The target is a TraR/DksA family transcriptional regulator from Shewanella: MNQQDTRARLSQIEQQLREDLAVELLEHQFNDEQLSCIQKMDLSNLIDYMSEIKHAGSCLFEKLMRLDAAYCQLELGLYGLCSDCESDIEPQRLSADPTEQRCHICAIRYKNEHRHELRLNH

The starting binder is a nanobody of 118 residues: QVQLQESGGGLVQPGGSLRLSCAASGRNIKHAMLSWVRQAPGEGREWVSSIQTIFGKRMYADSVKGRFTIARDNVKNTLYLLMDSLKSDDTAVYYCARPGSSGSGTSWGQGTQVTVSS

In silico complex, binder last:
Amino acid sequence: MNQQDTRARLSQIEQQLREDLAVELLEHQFNDEQLSCIQKMDLSNLIDYMSEIKHAGSCLFEKLMRLDAAYCQLELGLYGLCSDCESDIEPQRLSADPTEQRCHICAIRYKNEHRHELRLNH
Amino acid sequence: QVQLQESGGGLVQPGGSLRLSCAASGRNIKHAMLSWVRQAPGEGREWVSSIQTIFGKRMYADSVKGRFTIARDNVKNTLYLLMDSLKSDDTAVYYCARPGSSGSGTSWGQGTQVTVSS
Repeated sequence: MNQQDTRARLSQIEQQLREDLAVELLEHQFNDEQLSCIQKMDLSNLIDYMSEIKHAGSCLFEKLMRLDAAYCQLELGLYGLCSDCESDIEPQRLSADPTEQRCHICAIRYKNEHRHELRLNH
Repeated sequence: QVQLQESGGGLVQPGGSLRLSCAASGRNIKHAMLSWVRQAPGEGREWVSSIQTIFGKRMYADSVKGRFTIARDNVKNTLYLLMDSLKSDDTAVYYCARPGSSGSGTSWGQGTQVTVSS
């Protein structure tokens, strides 16, 4: 998948996440003027803004950070490298999710850590 | 918008050390992906190091691994590059950067000159 195709897929994901963000912010009593300003921010400024106002703990914020990381990696020529081990992420994983940050091996390691975490709560 | 300002560059002998600072203002950099990029005379820009919040990971170019350390101070809103065992090949203007996304440009500092000469 070339850079143009990757950017098109990332843009589609961004549009969906921004729609989801608008719904979430309405539930937290943001008004229409605040939402308009937020939606005009580019993604990198949005990430930094949400960090400032401490709206940074949600599942949606993590998805926005993954998206921002993918964009930044494209700009730096680092797209497709596993964040944990720096090996290439498998092409099939990137085809399924262009914001993927972990190769298969590191993704399994992460899941195993969560399985161990659940057992410790017993 | 984040504004970035580098400092700490200078003239140093081979084997010496320097600490570069990149003060950020206008935005909190706590969750930002931040990078150091350098440009030697007559060459293109070369990525040096990045710090990623989402995974708590620090990445380095092969040419600087084991010699350079990237760090972030969230209280001072400042990014650092600690450079040890400097070589003449490290001579360059060093920029800190907040890479852009979604059609926005990268936010760059003004750069700080590092010169390693015997």

The site is mostly helical. It mixes nonpolar target residues such as Met65, Cys72 and Leu76 with acidic ones such as Asp48 and Asp68, while target loops supply Ser83, Asp84, Gln101 and Arg102.

All structures and outcomes here are computed, with nothing measured in a lab. Each variant mutates the working design, meaning the best binder so far, and is compared with it. Numbering runs sequentially along each chain and follows no antibody scheme.

Binder Asn28 in CDR1 rests against target Glu52, and binder Phe55 in CDR2 against target Ser83, Gln101 and Arg102. What is the verdict on N28H with F55Y?

Result: Predicted neutral, so neither is kept. Binder Tyr55 still meets target Gln101 and Arg102, suggesting that one aromatic ring can replace the other. Binder His28 only grazes the target and binder Arg27 loses its salt bridge, but new contacts elsewhere may compensate.

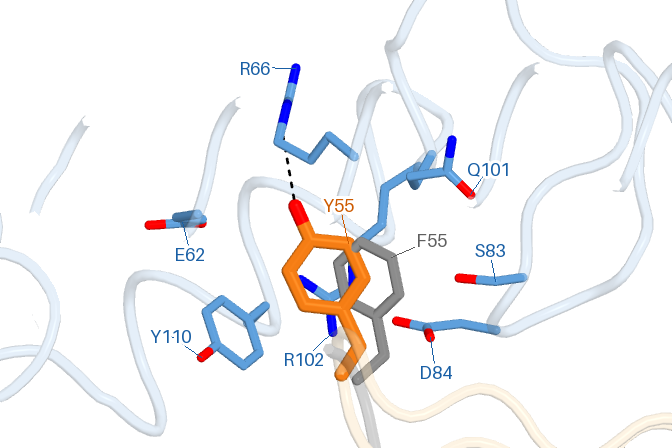
F55Y near target Gln101 and Arg102, with the old side chain gray, the new one orange and target residues blue. Each close-up shows one of several predicted models, with close polar atoms joined by dashes; some don't hold up in repeat predictions, and the text doesn't count them.

Binder Lys30 in CDR1 just brushes target Ser51, while binder Ser102 in CDR3 hydrogen-bonds to target Glu14. Is K30H with S102W good or bad for binding?

Result: Bad, by prediction. The variant has no reliable placement on the target. Tryptophan may be too large to replace serine's hydroxyl contact, though either mutation could be responsible.

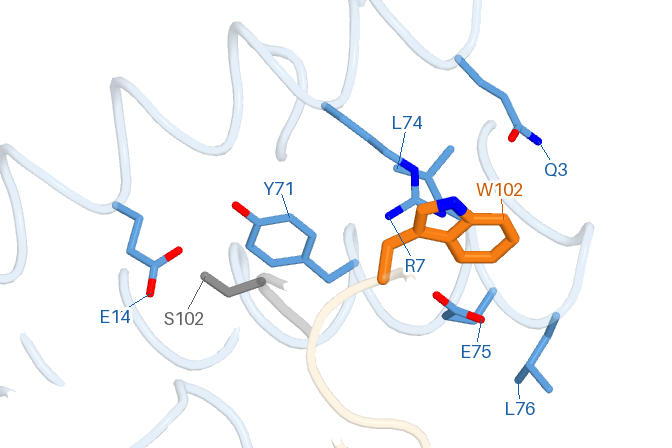
S102W laid onto the earlier design's pose, near target Glu14 and Tyr71.

Binder Arg98 in CDR3 forms salt bridges with target Asp48 and Asp68 and hydrogen-bonds to the backbone of target Ser44. Is R98L likely to make the binder stickier?

Result: No, it is predicted to be less sticky. The binding geometry becomes uncertain. Leucine offers neither a charge nor a side-chain hydrogen bond, so it probably leaves this acidic patch without a partner.

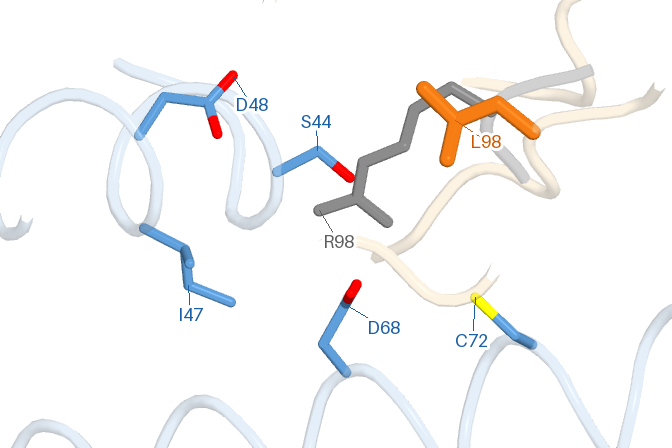
R98L among target Ser44, Asp48 and Asp68.

Binder Gly26 in CDR1 only skims target Glu52. Is G26E a gain, a loss or a wash?

Result: A predicted loss. No dependable pose emerges. The new carboxylate may be repelled by the acidic surface, or the loop may need glycine's backbone freedom.

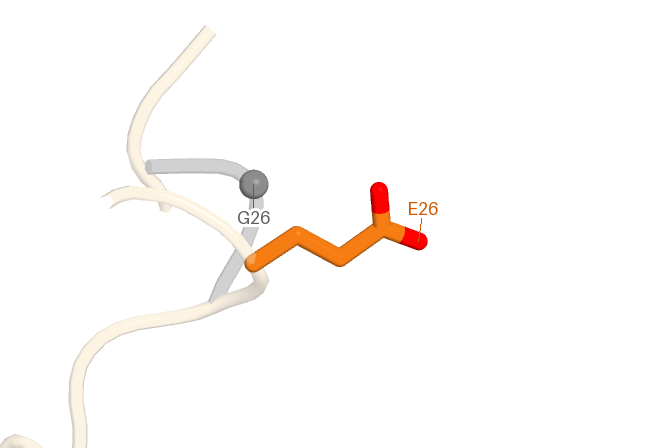
G26E, with no target residue close enough to be drawn.

Binder Gln52 in CDR2 lightly touches target Ala69, Gln73, Ser83 and Gln101. What is the verdict on Q52K?

Result: Predicted detrimental. The complex cannot be modelled with confidence. Lysine may pay to bring its charge out of water among neighbours that offer no countercharge.

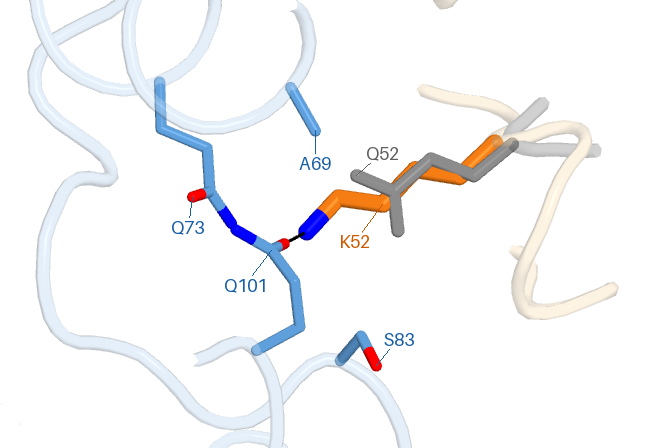
Q52K among target Ala69, Gln73, Ser83 and Gln101.

Binder His31 in CDR1 hydrogen-bonds to target Ser51 and lies against target Phe61 and Met65. Is H31I good or bad for binding?

Result: Predicted to be bad. The binder's position is left in doubt. Isoleucine could suit the nonpolar neighbours, but histidine's flat ring and hydrogen bond probably fit this mixed surface better.

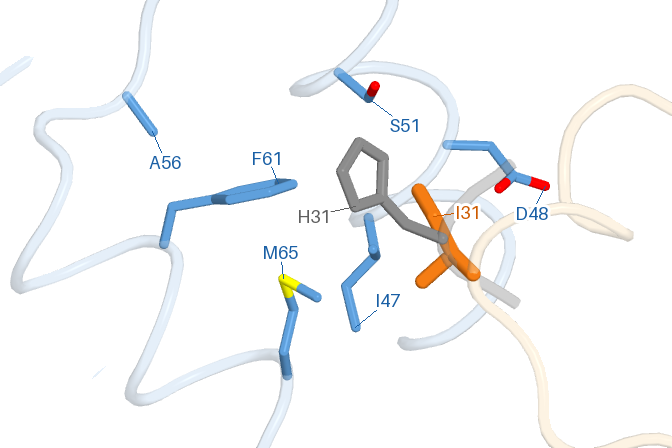
H31I beside target Ser51, Phe61 and Met65.

Binder Lys57 in CDR2 lies along target Ser83 and Asp84. Is K57S likely to make the binder stickier?

Result: Yes, it is predicted to be stickier, and K57S joins the working design. The serine hydrogen-bonds to both target residues, and the backbone of binder Tyr60 gains a hydrogen bond to target Glu86. Lysine makes no salt bridge here despite its acidic neighbour, and a short hydroxyl side chain seems to fit the target loop more closely.

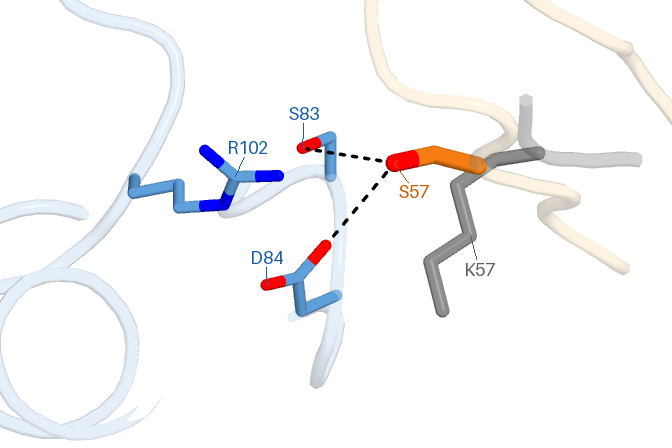
K57S beside target Ser83, Asp84 and Arg102.

Binder Phe55 now leans on target Gln101 and Arg102. Is F55G a gain, a loss or a wash?

Result: A wash in the prediction, and it is not kept. Glycine scarcely reaches target Arg102 and Tyr110. CDR1 gains contacts while CDR3 loses hydrogen bonds to target Asp68 and Glu14. The ring appears dispensable, a reminder that a contact need not contribute much.

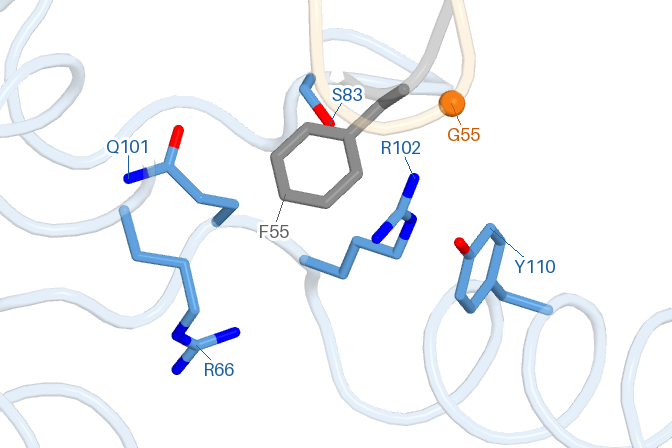
F55G near target Gln101, Arg102 and Tyr110.

Binder Ile54 in CDR2 sits against target Glu62 and Met65, while binder Ser102 hydrogen-bonds to target Glu14 and touches target Tyr71. What is the verdict on I54K with S102F?

Result: Predicted strongly detrimental. There is no trustworthy pose to inspect. A charge replaces a nonpolar contact in one loop and a bulky ring replaces a hydroxyl in another, and this pair alone cannot apportion the damage.

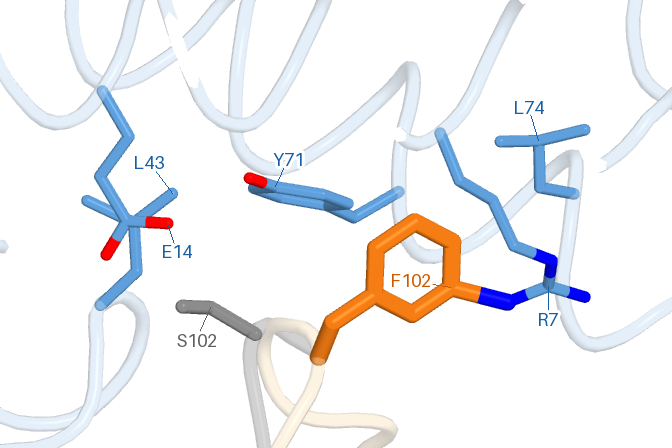
S102F near target Glu14, Leu43 and Tyr71.

Binder Ile54, against target Glu62 and Met65, now changes by itself. Is I54K good or bad for binding?

Result: Bad, by prediction. Lysine keeps contact with target Met65 but forms no salt bridge with target Glu62, and binder Phe55 shifts its contacts. A compact nonpolar side chain probably suits this spot better. The drop is smaller than for the pair, suggesting that S102F adds harm there.

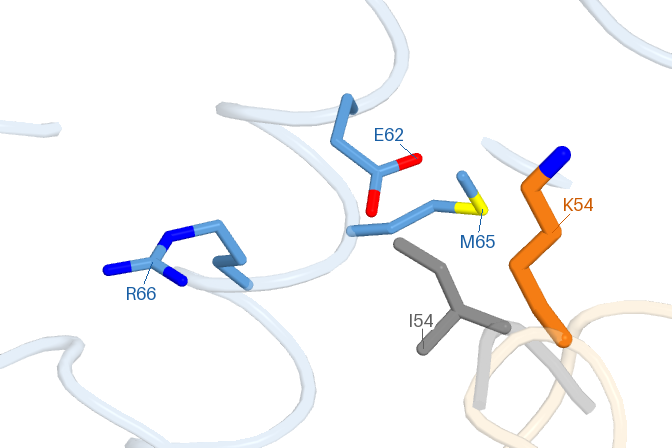
I54K beside target Glu62, Met65 and Arg66.

Binder Ser101 hydrogen-bonds to target Asp68, and binder Ser102 to target Glu14 while touching target Tyr71. Is S101Y with S102W likely to make the binder stickier?

Result: No, it is predicted to be far less sticky. The binder finds no convincing placement. Adjacent aromatic rings probably crowd CDR3 and disrupt its hydrogen bonds, although their separate effects are unknown.

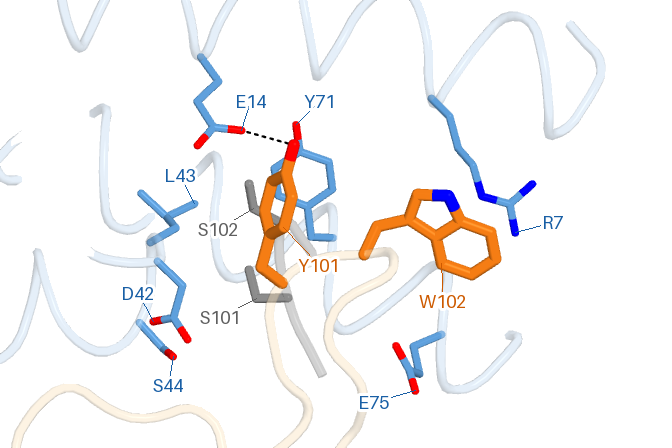
S101Y and S102W near target Glu14, Leu43 and Tyr71.

Binder Phe55 contacts target Gln101 and Arg102, while binder Gly100 in CDR3 hardly meets target Tyr71, Cys72 and Glu75. Is F55D with G100A a gain, a loss or a wash?

Result: A predicted gain, and both mutations are carried forward. Binder Asp55 forms a salt bridge with target Arg102 and touches target Tyr110. Binder Ala100 rests on target Glu75, and binder Ser102 gains a backbone hydrogen bond with target Leu43. Charge pairing and the added methyl could each help, but neither mutation is tested alone.

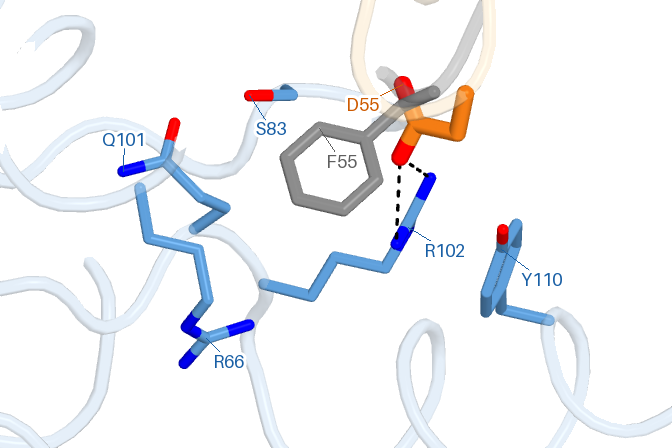
F55D near target Gln101, Arg102 and Tyr110.

Binder Met59 in CDR2 lies across target Leu81, Ser83 and Glu86, and binder Arg98 now hydrogen-bonds to target Ser44. What is the verdict on M59L with R98H?

Result: Predicted strongly detrimental. The pose is unresolved. Histidine is shorter than arginine and mostly uncharged, so it may share the weakness of R98L, but the branched leucine at binder position 59 could also contribute.

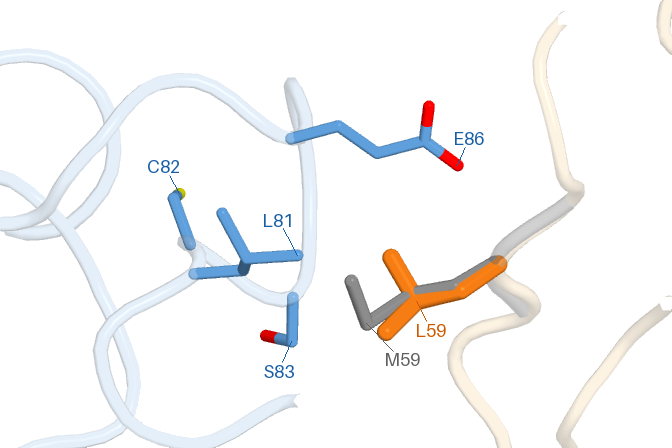
M59L beside target Leu81, Ser83 and Glu86.

Binder Thr53 in CDR2 rests against target Met65. Is T53V good or bad for binding?

Result: Predicted to be very bad. Valine makes no consistent target contact, and binder Pro99 and Ala100 lose touch with target Glu75, although binder Arg98 regains a salt bridge with target Asp48. Valine nearly matches threonine in shape, which suggests that the hydroxyl matters, perhaps in organizing the loop.

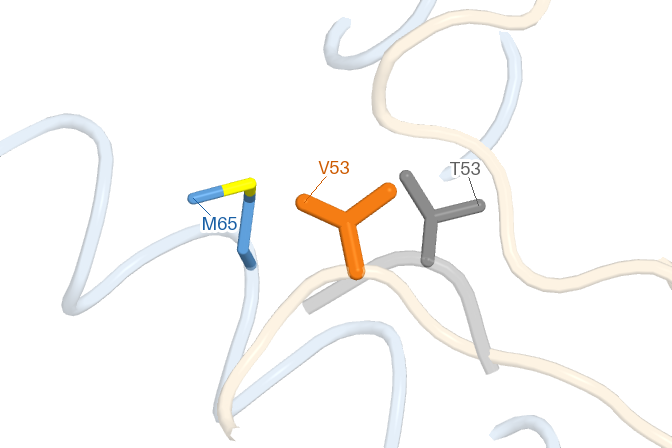
T53V beside target Met65.

Binder Ile54 now touches target Met65 and Arg66. Is I54P likely to make the binder stickier?

Result: Yes, it is predicted to be stickier, and I54P enters the working design. Proline nestles against target Glu62, Met65 and Arg66. Binder Gln52 gains a hydrogen bond to target Gln73, and the backbone of binder Thr53 gains one to target Gln101. The ring may hold CDR2 in a favorable shape while preserving nonpolar contact.

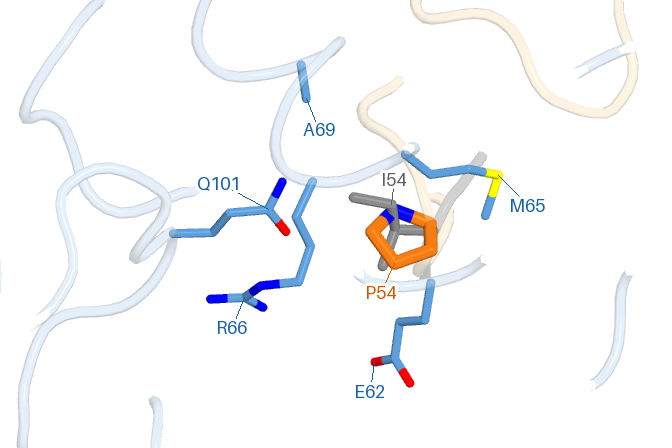
I54P among target Glu62, Met65, Arg66 and Gln101.

Binder Pro54 sits against target Glu62, Met65 and Arg66. Is P54Y a gain, a loss or a wash?

Result: A predicted loss. Tyrosine touches target Met65, Arg66 and Gln101 and hydrogen-bonds to target Arg102. However, binder Thr53 and Asp55 lose their respective hydrogen bonds to target Gln101 and Tyr110. Loop shape may matter more here than extra reach.

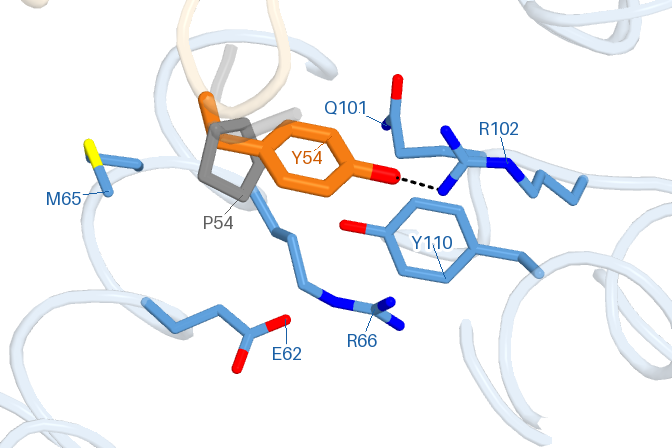
P54Y near target Met65, Arg66, Gln101 and Arg102.

Binder Ser101 hydrogen-bonds to target Asp68. What is the verdict on S101D?

Result: Predicted strongly detrimental. The aspartate only grazes target Arg7, Tyr71 and Glu75, and binder Ser102 loses its hold on target Leu43. Replacing a hydrogen-bond donor with a negative charge probably pushes the loop away from target Asp68.

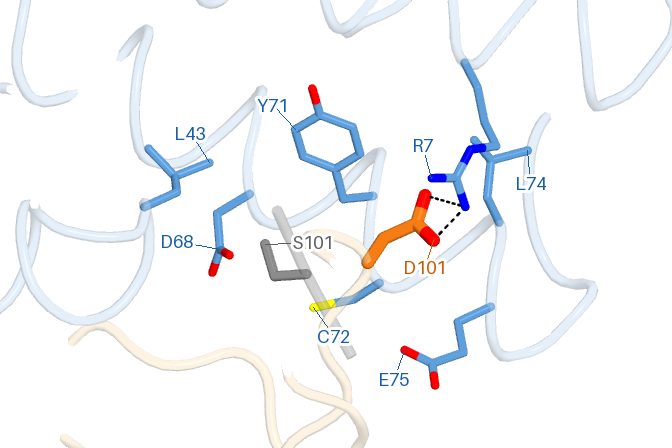
S101D near target Asp68, Tyr71 and Glu75.

Binder Thr53 now hydrogen-bonds to the backbone of target Met65, and through its own backbone to target Gln101. Is T53S good or bad for binding?

Result: Bad, by prediction. Serine only brushes target Met65 and Ala69, and binder Asp55 loses its hydrogen bond to target Tyr110. Taken with T53V, this suggests that threonine needs both its hydroxyl for bonding and its methyl for positioning.

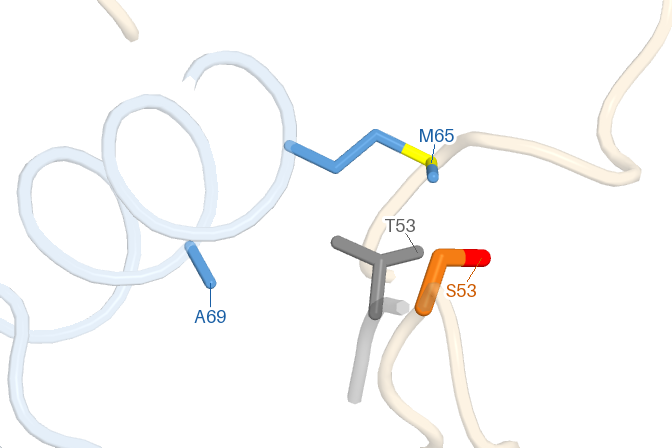
T53S beside target Met65 and Ala69.

The best design carries I54P, F55D, K57S and G100A, has a confidently modelled interface, and ranks far above the start in predicted binding: QVQLQESGGGLVQPGGSLRLSCAASGRNIKHAMLSWVRQAPGEGREWVSSIQTPDGSRMYADSVKGRFTIARDNVKNTLYLLMDSLKSDDTAVYYCARPASSGSGTSWGQGTQVTVSS

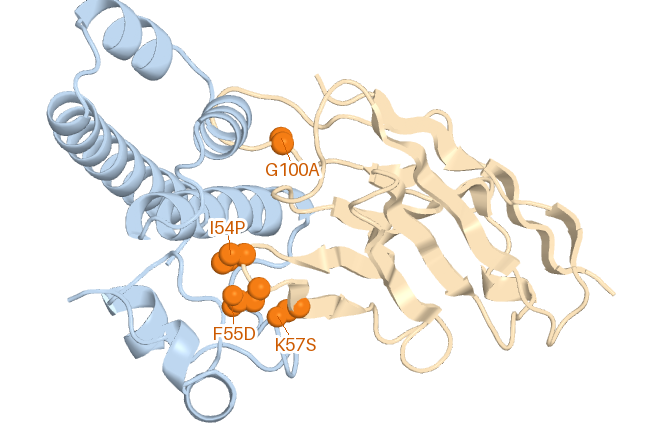
The whole final complex, with the target pale blue, the binder pale orange and side chains that differ from the start as orange spheres.

In the binder's CDR2, the predictions favor compact side chains with well-placed polar groups. Binder Thr53 and Pro54 fit the helix around target Met65, and neutral binder Gln52 reaches target Gln73. Binder Ser57 hydrogen-bonds to target Asp84. Binder position 55 is more tolerant, and its aspartate, which pairs with target Arg102, is favored in combination with binder Ala100.

Elsewhere, they favor binder His31 against target Ser51, Phe61 and Met65, and a CDR3 that complements the target's acids. Binder Arg98 and Ser101 offer a positive charge and a hydroxyl to target Asp68, and binder Ser102 offers a hydroxyl to target Glu14. Binder Met33, Trp47 and Pro99 cover the nonpolar surface around target Cys72, Leu76 and Leu78, though no variant tests them.

On the binder, the predictions argue against acidic residues at 26 and 101, lysine at 52 and 54, and bulky aromatics at 54 and probably at 101 and 102. They also disfavor giving up Arg98 or His31, or exchanging Thr53 for even its closest chemical relatives.